A binder for this site on a Hyphomicrobium bacteriophage protein faces a problem of competing with water. The surface combines a loop rich in aspartate and glutamate with strands bearing amide and hydroxyl groups, and any polar group that loses its water on binding needs a new partner. All structures here are models, and every effect on binding is a computed estimate that no experiment has tested.

Target sequence: MAIYATSQSLPGGKTKGPGASTQEVVIPFIVAVSTAMIDNANDEVGLAWVPKGFMPTGIVFNTTDMDSSTGLLWDVGDDGDEDRLIAAFSGQAAGTSQTLRDVGLLYKYTARTLIKAYVNTAATTGVAGTLKGVLKGIVDEDYDTTPLVAA

Starting binder sequence: YNFDPDVDIFIREKIERKRAFYALFLAKRAAAGDDSDAAVDAFIEDEAEYIARRVRNRFPEYADDDDGEFSPEVMEAIARRAKRLIREILRELQ

The two are predicted to dock like this:
Amino acid sequence: MAIYATSQSLPGGKTKGPGASTQEVVIPFIVAVSTAMIDNANDEVGLAWVPKGFMPTGIVFNTTDMDSSTGLLWDVGDDGDEDRLIAAFSGQAAGTSQTLRDVGLLYKYTARTLIKAYVNTAATTGVAGTLKGVLKGIVDEDYDTTPLVAA
Amino acid sequence: YNFDPDVDIFIREKIERKRAFYALFLAKRAAAGDDSDAAVDAFIEDEAEYIARRVRNRFPEYADDDDGEFSPEVMEAIARRAKRLIREILRELQ
Repeated sequence: MAIYATSQSLPGGKTKGPGASTQEVVIPFIVAVSTAMIDNANDEVGLAWVPKGFMPTGIVFNTTDMDSSTGLLWDVGDDGDEDRLIAAFSGQAAGTSQTLRDVGLLYKYTARTLIKAYVNTAATTGVAGTLKGVLKGIVDEDYDTTPLVAA
Repeated sequence: YNFDPDVDIFIREKIERKRAFYALFLAKRAAAGDDSDAAVDAFIEDEAEYIARRVRNRFPEYADDDDGEFSPEVMEAIARRAKRLIREILRELQ
């Protein structure tokens, strides 16, 4: 059995990496969605601004049933990657996702950024509803997200 | 037009993430008995416009400094690349 260690996990390793933050922020959002917002694919619904240096650690994303037929899918992310946080979550029934997508975990925003819900697939029979949840993350402009390499 | 190769990778990634939407579009058209080429062309035009907006947001270095928009030449070049890939995906789904 081999244990591979980095500068942070060696026996003499330091608990804190360069620039790491210990404070988590929680940014809630509640957004009313009209049928006009979900009738066309590629429309965008703003959720919340995250500060420069924000690195997601979790998300809660809840939607009401906004498509009484089939079709509506939500992506959650930003203008650089519209499904960075959540990909193709169904808006066809009331539900909650708490699964942060792997590419979004500890992704570092280099500027103040609006996190949005994007209509991946339009509703077939749209019903007005609500998007709500929280964005969770660490804010540290100086944290180096380059993977540490085992020695 | 001569773009960084990452532009083509980005365009393909965005189109691939929309396969479910394209499949739904085709299914709805089939269920309605619509075999119109014009409806498919309009769909491709709308999706190419979406892709071009994503490219502009990701690669703002190709936009004009004074209004932040793509010139007609840049827009046409991106749209042409996007339309080709969208048509390819639509053929695969049929």

Round 1 changes Glu45 to Gln and Arg53 to Lys, both in the binder's second helix. The starting design has no reliable placement on the target, so neither has a known partner. The pair is predicted to be beneficial and is carried forward. Lys53 forms a salt bridge with target Glu44, while Gln45 makes no lasting contact. The bridge may help, as may shedding a negative charge near an acidic target, but the effects cannot be separated.

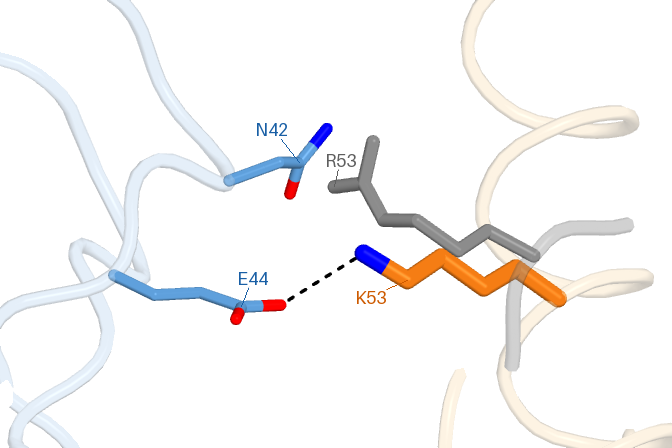
Binder Arg53 to Lys beside target Asn42 and Glu44, with the old side chain gray, the new one orange and target residues blue. Throughout, dashed lines are the polar contacts of just the one model drawn; a bond that most other predictions lack is treated as absent in the text.

Round 2 changes Leu24 to Ile in the first helix, where leucine grazes target Gly71, Thr121, Ala122 and Thr124. Predicted binding is much weaker, and the binder no longer settles in a definite position. Such light contacts hardly explain the loss, though isoleucine branches closer to the backbone and may fit the helix or interface less well.

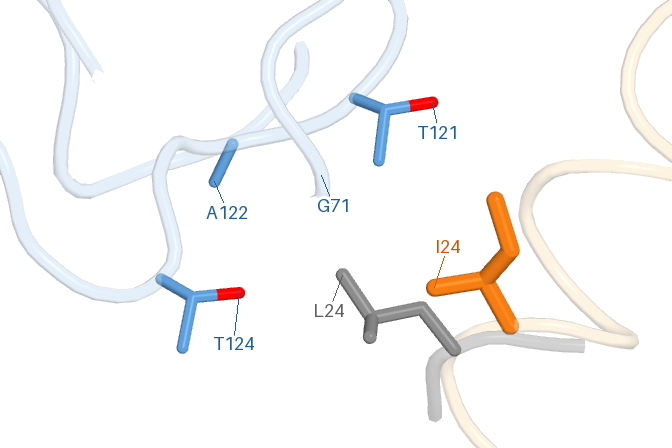
Leu24 to Ile, with target Gly71, Thr121, Ala122 and Thr124.

Round 3 combines Lys53 to Gln with Arg58 to Leu in the second helix. The lysine pairs with target Glu44, and the arginine brushes target Gly80. This variant is predicted to bind far more weakly and has no dependable placement. Both replacements remove positive charge facing an acidic surface, a plausible shared cause.

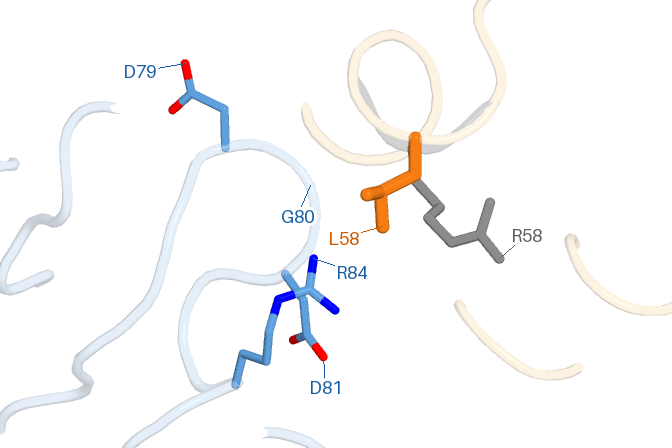
Arg58 to Leu, overlaid on the earlier design's pose, near target Asp79, Gly80 and Asp81.

In round 4, Arg17 goes to Lys and Arg58 to Val. Arg17, in the first helix, lies against target Asp83 in a salt bridge, makes a backbone hydrogen bond to target Asn120, and sits near the like charge of target Arg101. Arg58 again has only its light touch on Gly80. The pair is predicted to be strongly deleterious, leaving the binding position uncertain. Lysine keeps the charge at 17, so arginine's reach and broad tip may matter, unless the valine is responsible.

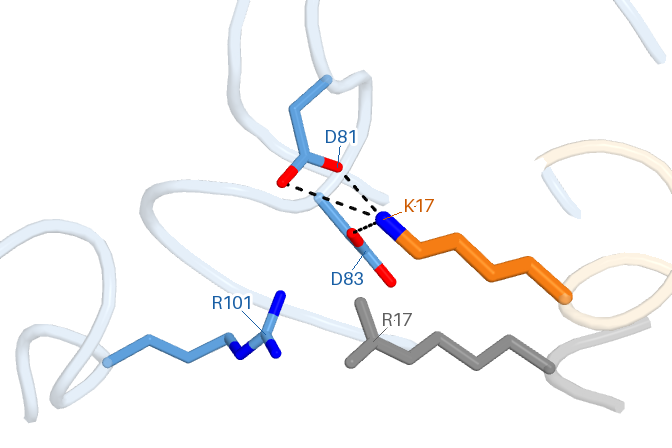
Arg17 to Lys, with target Asp81, Asp83 and Arg101.

Round 5 tries Arg17 to Trp with Phe21 to Leu. Arg17 pairs with target Asp83, while Phe21, a turn further along, rests on target Ala41 and Thr121 and makes a backbone hydrogen bond to the latter. Predicted binding is far weaker, with no clear bound arrangement. Tryptophan cannot form the salt bridge, although the leucine may also contribute.

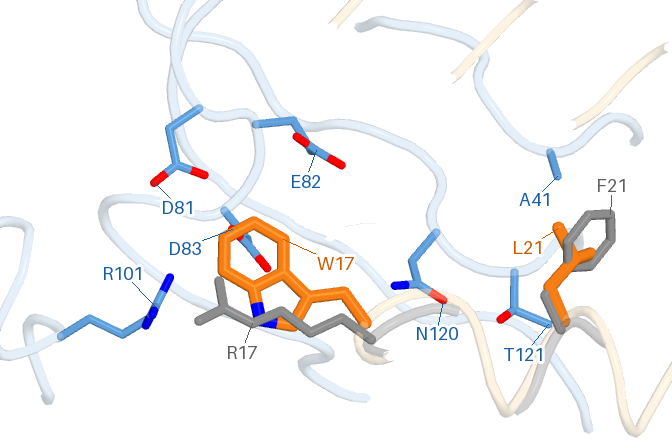
Arg17 to Trp and Phe21 to Leu, overlaid on the earlier design's pose, with target Ala41, Asp83, Arg101 and Thr121.

Round 6 pairs Phe21 to Gln with Tyr50 to Phe. Phe21 covers target Ala41 and Thr121, and Tyr50, in the second helix, leans on target Asn42. The design is predicted to bind more weakly and cannot be placed reliably. With both helices altered, either replacement could be the cause.

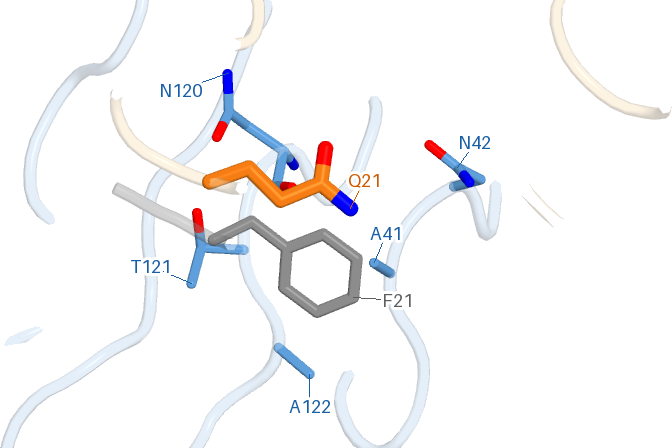
Phe21 to Gln, with target Ala41, Asn42, Asn120 and Thr121.

Round 7 repeats Phe21 to Gln, against target Ala41 and Thr121, now with Glu47 to Met. Glu47, in the second helix, hydrogen-bonds to target Asn42. Predicted binding is weaker, and the placement is again uncertain. Methionine is a poor partner for an amide, but the glutamine is common to both rounds and remains a suspect.

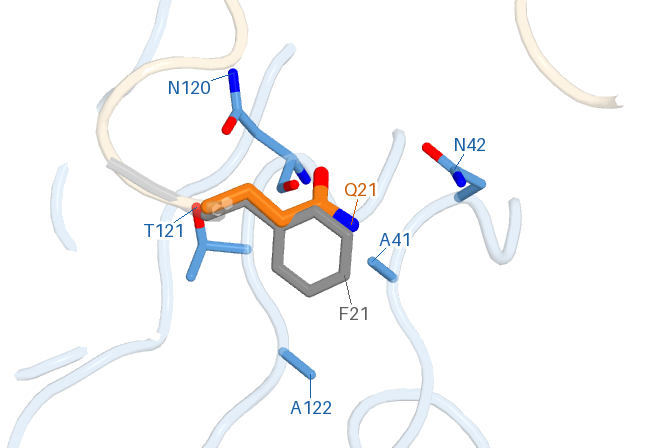
Phe21 to Gln beside target Ala41, Asn120, Thr121 and Ala122.

Round 8 changes Leu24 to Ala and Glu47 to Tyr, residues that respectively skim the target around Thr121 and bond to its Asn42. The combination is predicted to be strongly deleterious, and no settled complex emerges. Alanine may be too short to reach the target, and tyrosine may be unable to reproduce glutamate's hydrogen bond.

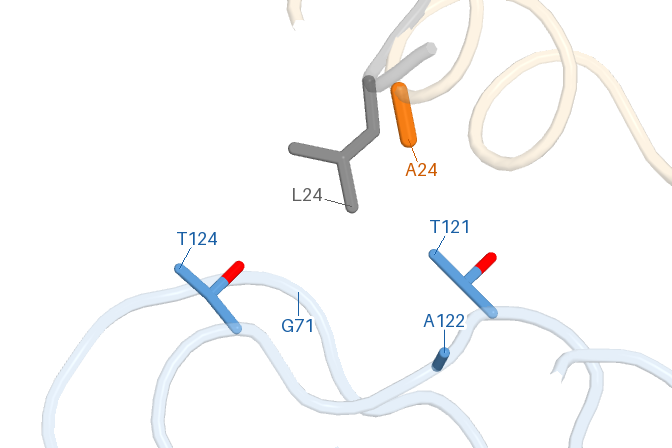
Leu24 to Ala, with target Gly71, Thr121, Ala122 and Thr124.

Round 9 takes Tyr50 to Phe alone, removing just the hydroxyl from the ring that rests on target Asn42. The variant is predicted to bind more weakly and loses its defined position. The packing contact does not explain this, but the hydroxyl may suit these polar surroundings. This replacement could by itself account for the result of round 6.

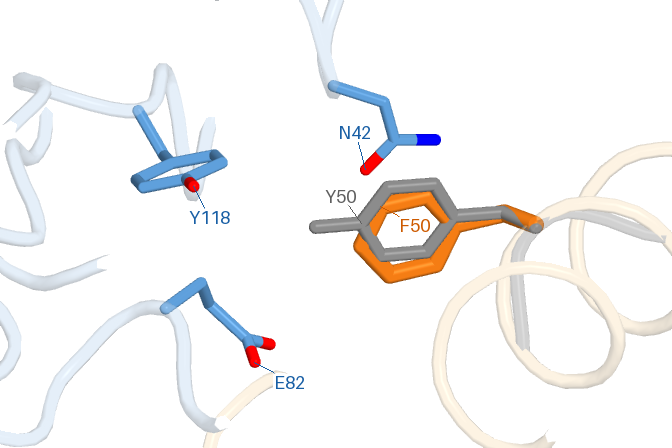
Tyr50 to Phe, overlaid on the earlier design's pose, with target Asn42, Glu82 and Tyr118.

Round 10 changes Lys28 to Leu in the first helix, where lysine lies against target Thr124. The replacement is predicted to be neutral and is not kept. Leucine only grazes Thr124, suggesting that neither close packing nor charge matters much here.

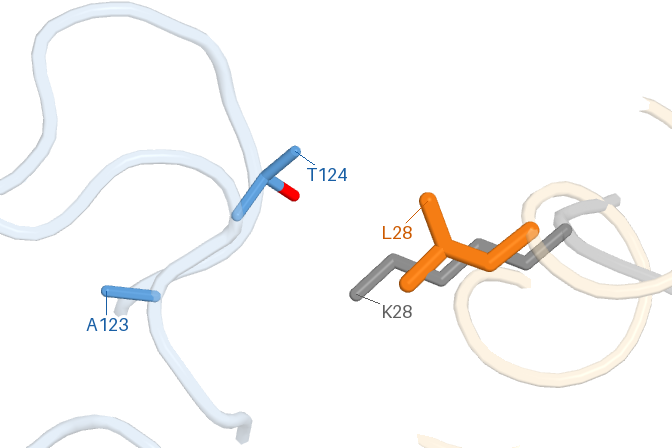
Lys28 to Leu, with target Ala123 and Thr124.

Round 11 changes Phe21 to Ser, taking away the ring that lies on target Ala41 and Thr121. Predicted binding is stronger, and this becomes the best design so far. Ser21 retains the packing and backbone hydrogen bond with Thr121 and adds a hydrogen bond to the backbone of target Asn120. Elsewhere, binder Arg54 loses its salt bridge to target Glu44. A small hydroxyl side chain probably satisfies a backbone group that a hydrocarbon ring cannot.

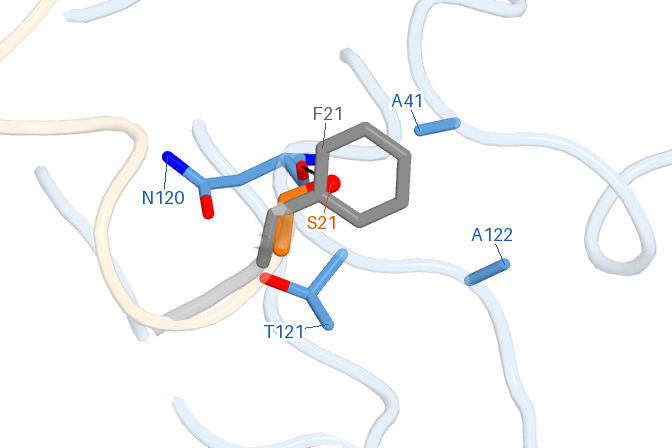
Phe21 to Ser, with target Ala41, Asn120, Thr121 and Ala122.

Round 12 combines Ser21 to Asn with Tyr50 to His. The serine bonds to target Asn120 and Thr121, and the tyrosine rests on target Asn42. This design is predicted to bind much more weakly. Asn21 keeps the Thr121 contacts but loses the bond to Asn120. His50 still packs on Asn42 and gains hydrogen bonds to it and to target Glu82, while binder Lys14 loses its salt bridge and packing with Glu82. The new bonds apparently fail to repay what is lost.

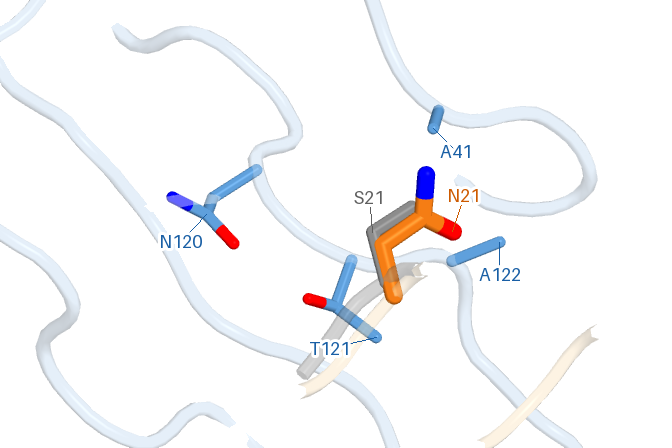
Ser21 to Asn, with target Ala41, Asn120, Thr121 and Ala122.

Round 13 tries Ser21 to Asn with Tyr50 to Thr, again altering the partners of target Asn120, Thr121 and Asn42. Predicted binding is far weaker, this time without a trustworthy placement. Threonine offers a hydroxyl but lacks the ring's reach, and asparagine may be too large at 21; neither is tested alone.

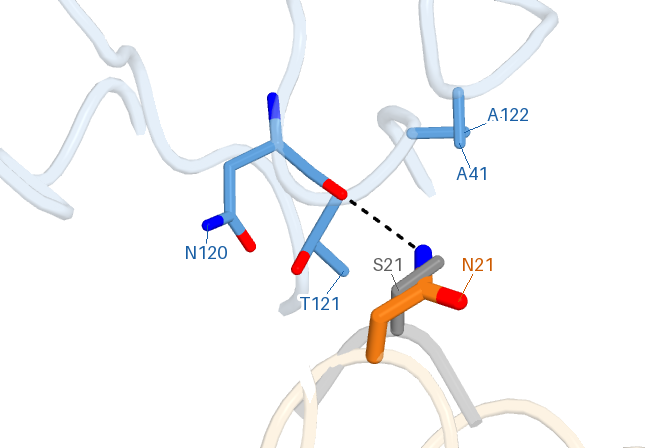
Ser21 to Asn beside target Asn120 and Thr121.

Round 14 changes Ala79 to Val and Leu85 to Arg in the third helix, where neither has a steady target contact. The pair is predicted to be beneficial and is retained. The new residues also lack steady contacts, but binder Arg54 regains its salt bridge to target Glu44. The effect is probably indirect, perhaps through helix packing or overall charge.

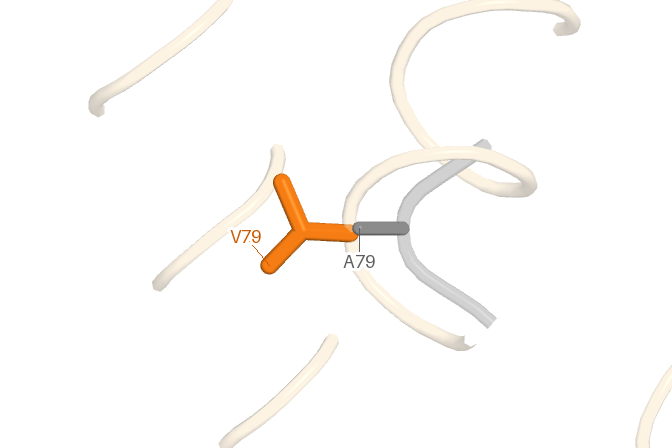
Ala79 to Val, with no target residue close enough to draw.

Round 15 changes Glu47 to Pro at the residue that hydrogen-bonds to target Asn42. It is predicted to be strongly deleterious, and the bound arrangement becomes uncertain. Proline cannot supply that side-chain bond and also tends to disrupt helices, so the cause may be twofold.

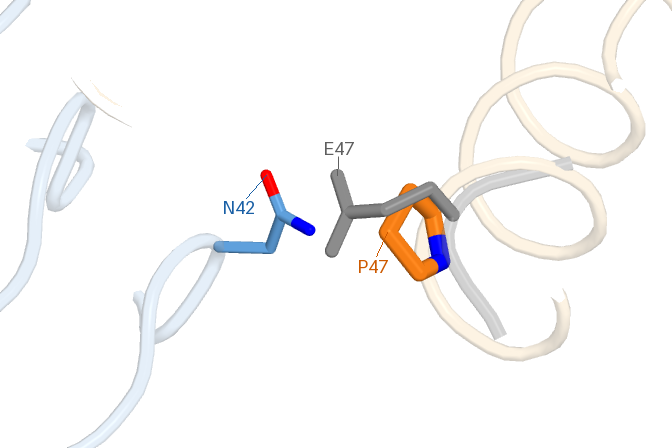
Glu47 to Pro, with target Asn42.

Round 16 changes Asp65 to Pro in a binder loop with no lasting target contact at that position. Predicted binding is essentially unchanged, and Asp65 stays. The proline likewise makes no steady contact, and a loop probably accommodates its ring more easily than a helix does.

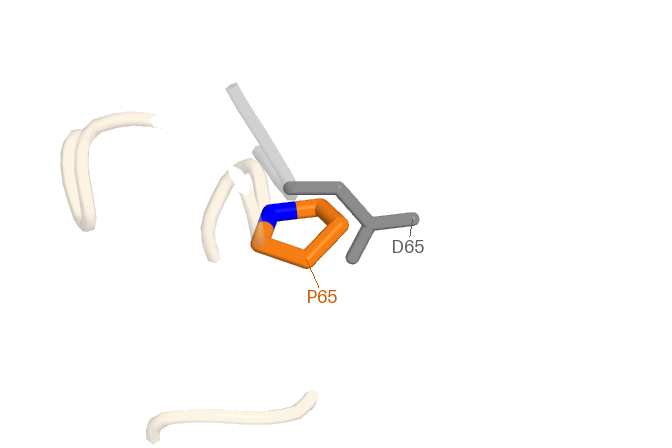
Asp65 to Pro, with no target residue within drawing range.

Round 17 changes both Arg17 and Leu24 to Met. The arginine pairs with target Asp83, and the leucine by now packs on target Thr121. The variant is predicted to bind far more weakly. Met24 still meets Thr121, and Met17 lies on target Glu82 and Asp83 and keeps the backbone bond to Asn120, but the salt bridge is gone. Binder Tyr50 gains a hydrogen bond to Glu82, while binder Lys14 stops packing on it. Covering carboxylates with an uncharged chain is a likely cost, though Met24 may share the blame.

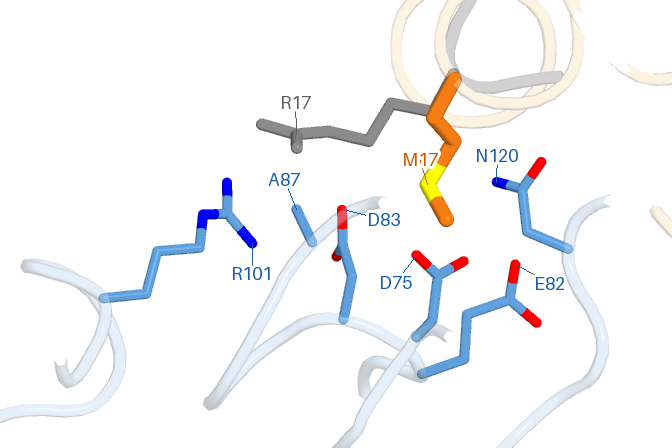
Arg17 to Met, with target Glu82, Asp83, Arg101 and Asn120.

Round 18 changes Glu16 to Asp and Ala27 to Arg, first-helix positions without steady target contacts. Predicted binding is stronger, and both are kept. Neither new residue engages the target, so contacts do not explain the gain, though added positive charge might favor an acidic partner.

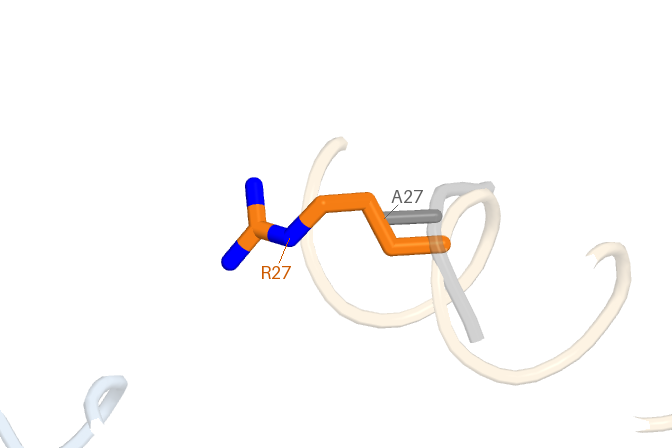
Ala27 to Arg, with no target residue near enough to show.

This is the best design overall, with a well-defined modeled interface and much stronger predicted binding than the start. It carries Asp16, Ser21, Arg27, Gln45, Lys53, Val79 and Arg85.

Final binder sequence: YNFDPDVDIFIREKIDRKRASYALFLRKRAAAGDDSDAAVDAFIQDEAEYIAKRVRNRFPEYADDDDGEFSPEVMEAIVRRAKRRIREILRELQ

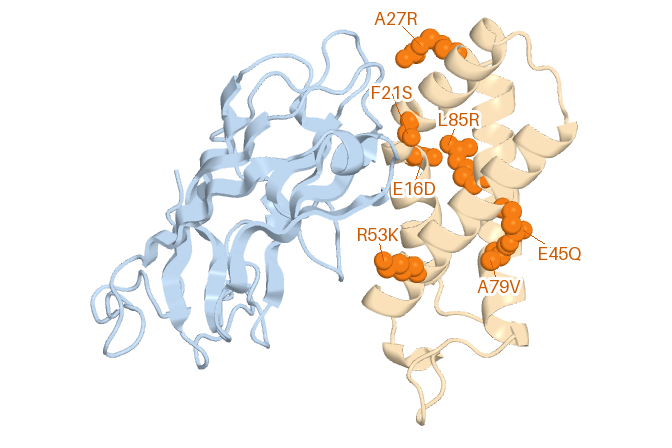
The whole final complex, with the target pale blue, the binder pale orange and side chains that differ from the start as orange spheres.

The predictions favor a binder that meets the target's carboxylates with long, positive side chains. Binder Lys14 pairs with target Asp81, Glu82 and Asp83, Arg17 with Asp83, Lys53 with Glu44, and Arg54 with Glu44 and Glu82. Binder Arg54 and Asn57 also bond to the backbone of target Asp79. Lys14, Arg54 and Asn57 are never varied, so their roles rest on modeled contacts alone.

Around target Asn42, Asn120 and Thr121, the models favor a precise polar fit: a small serine at binder position 21, glutamate at 47, tyrosine with its hydroxyl at 50, and leucine at 24, with the unvaried Lys18 bonding to Asn42 and the Asn120 backbone. They disfavor isoleucine at 24, phenylalanine at 50 and proline at 47. Evidence from paired replacements also argues against enlarging Ser21 or giving up Arg17, Lys53 or Arg58. Binder positions 28 and 65 tolerate the replacements tried, and changes away from the interface can improve predicted binding without touching the target.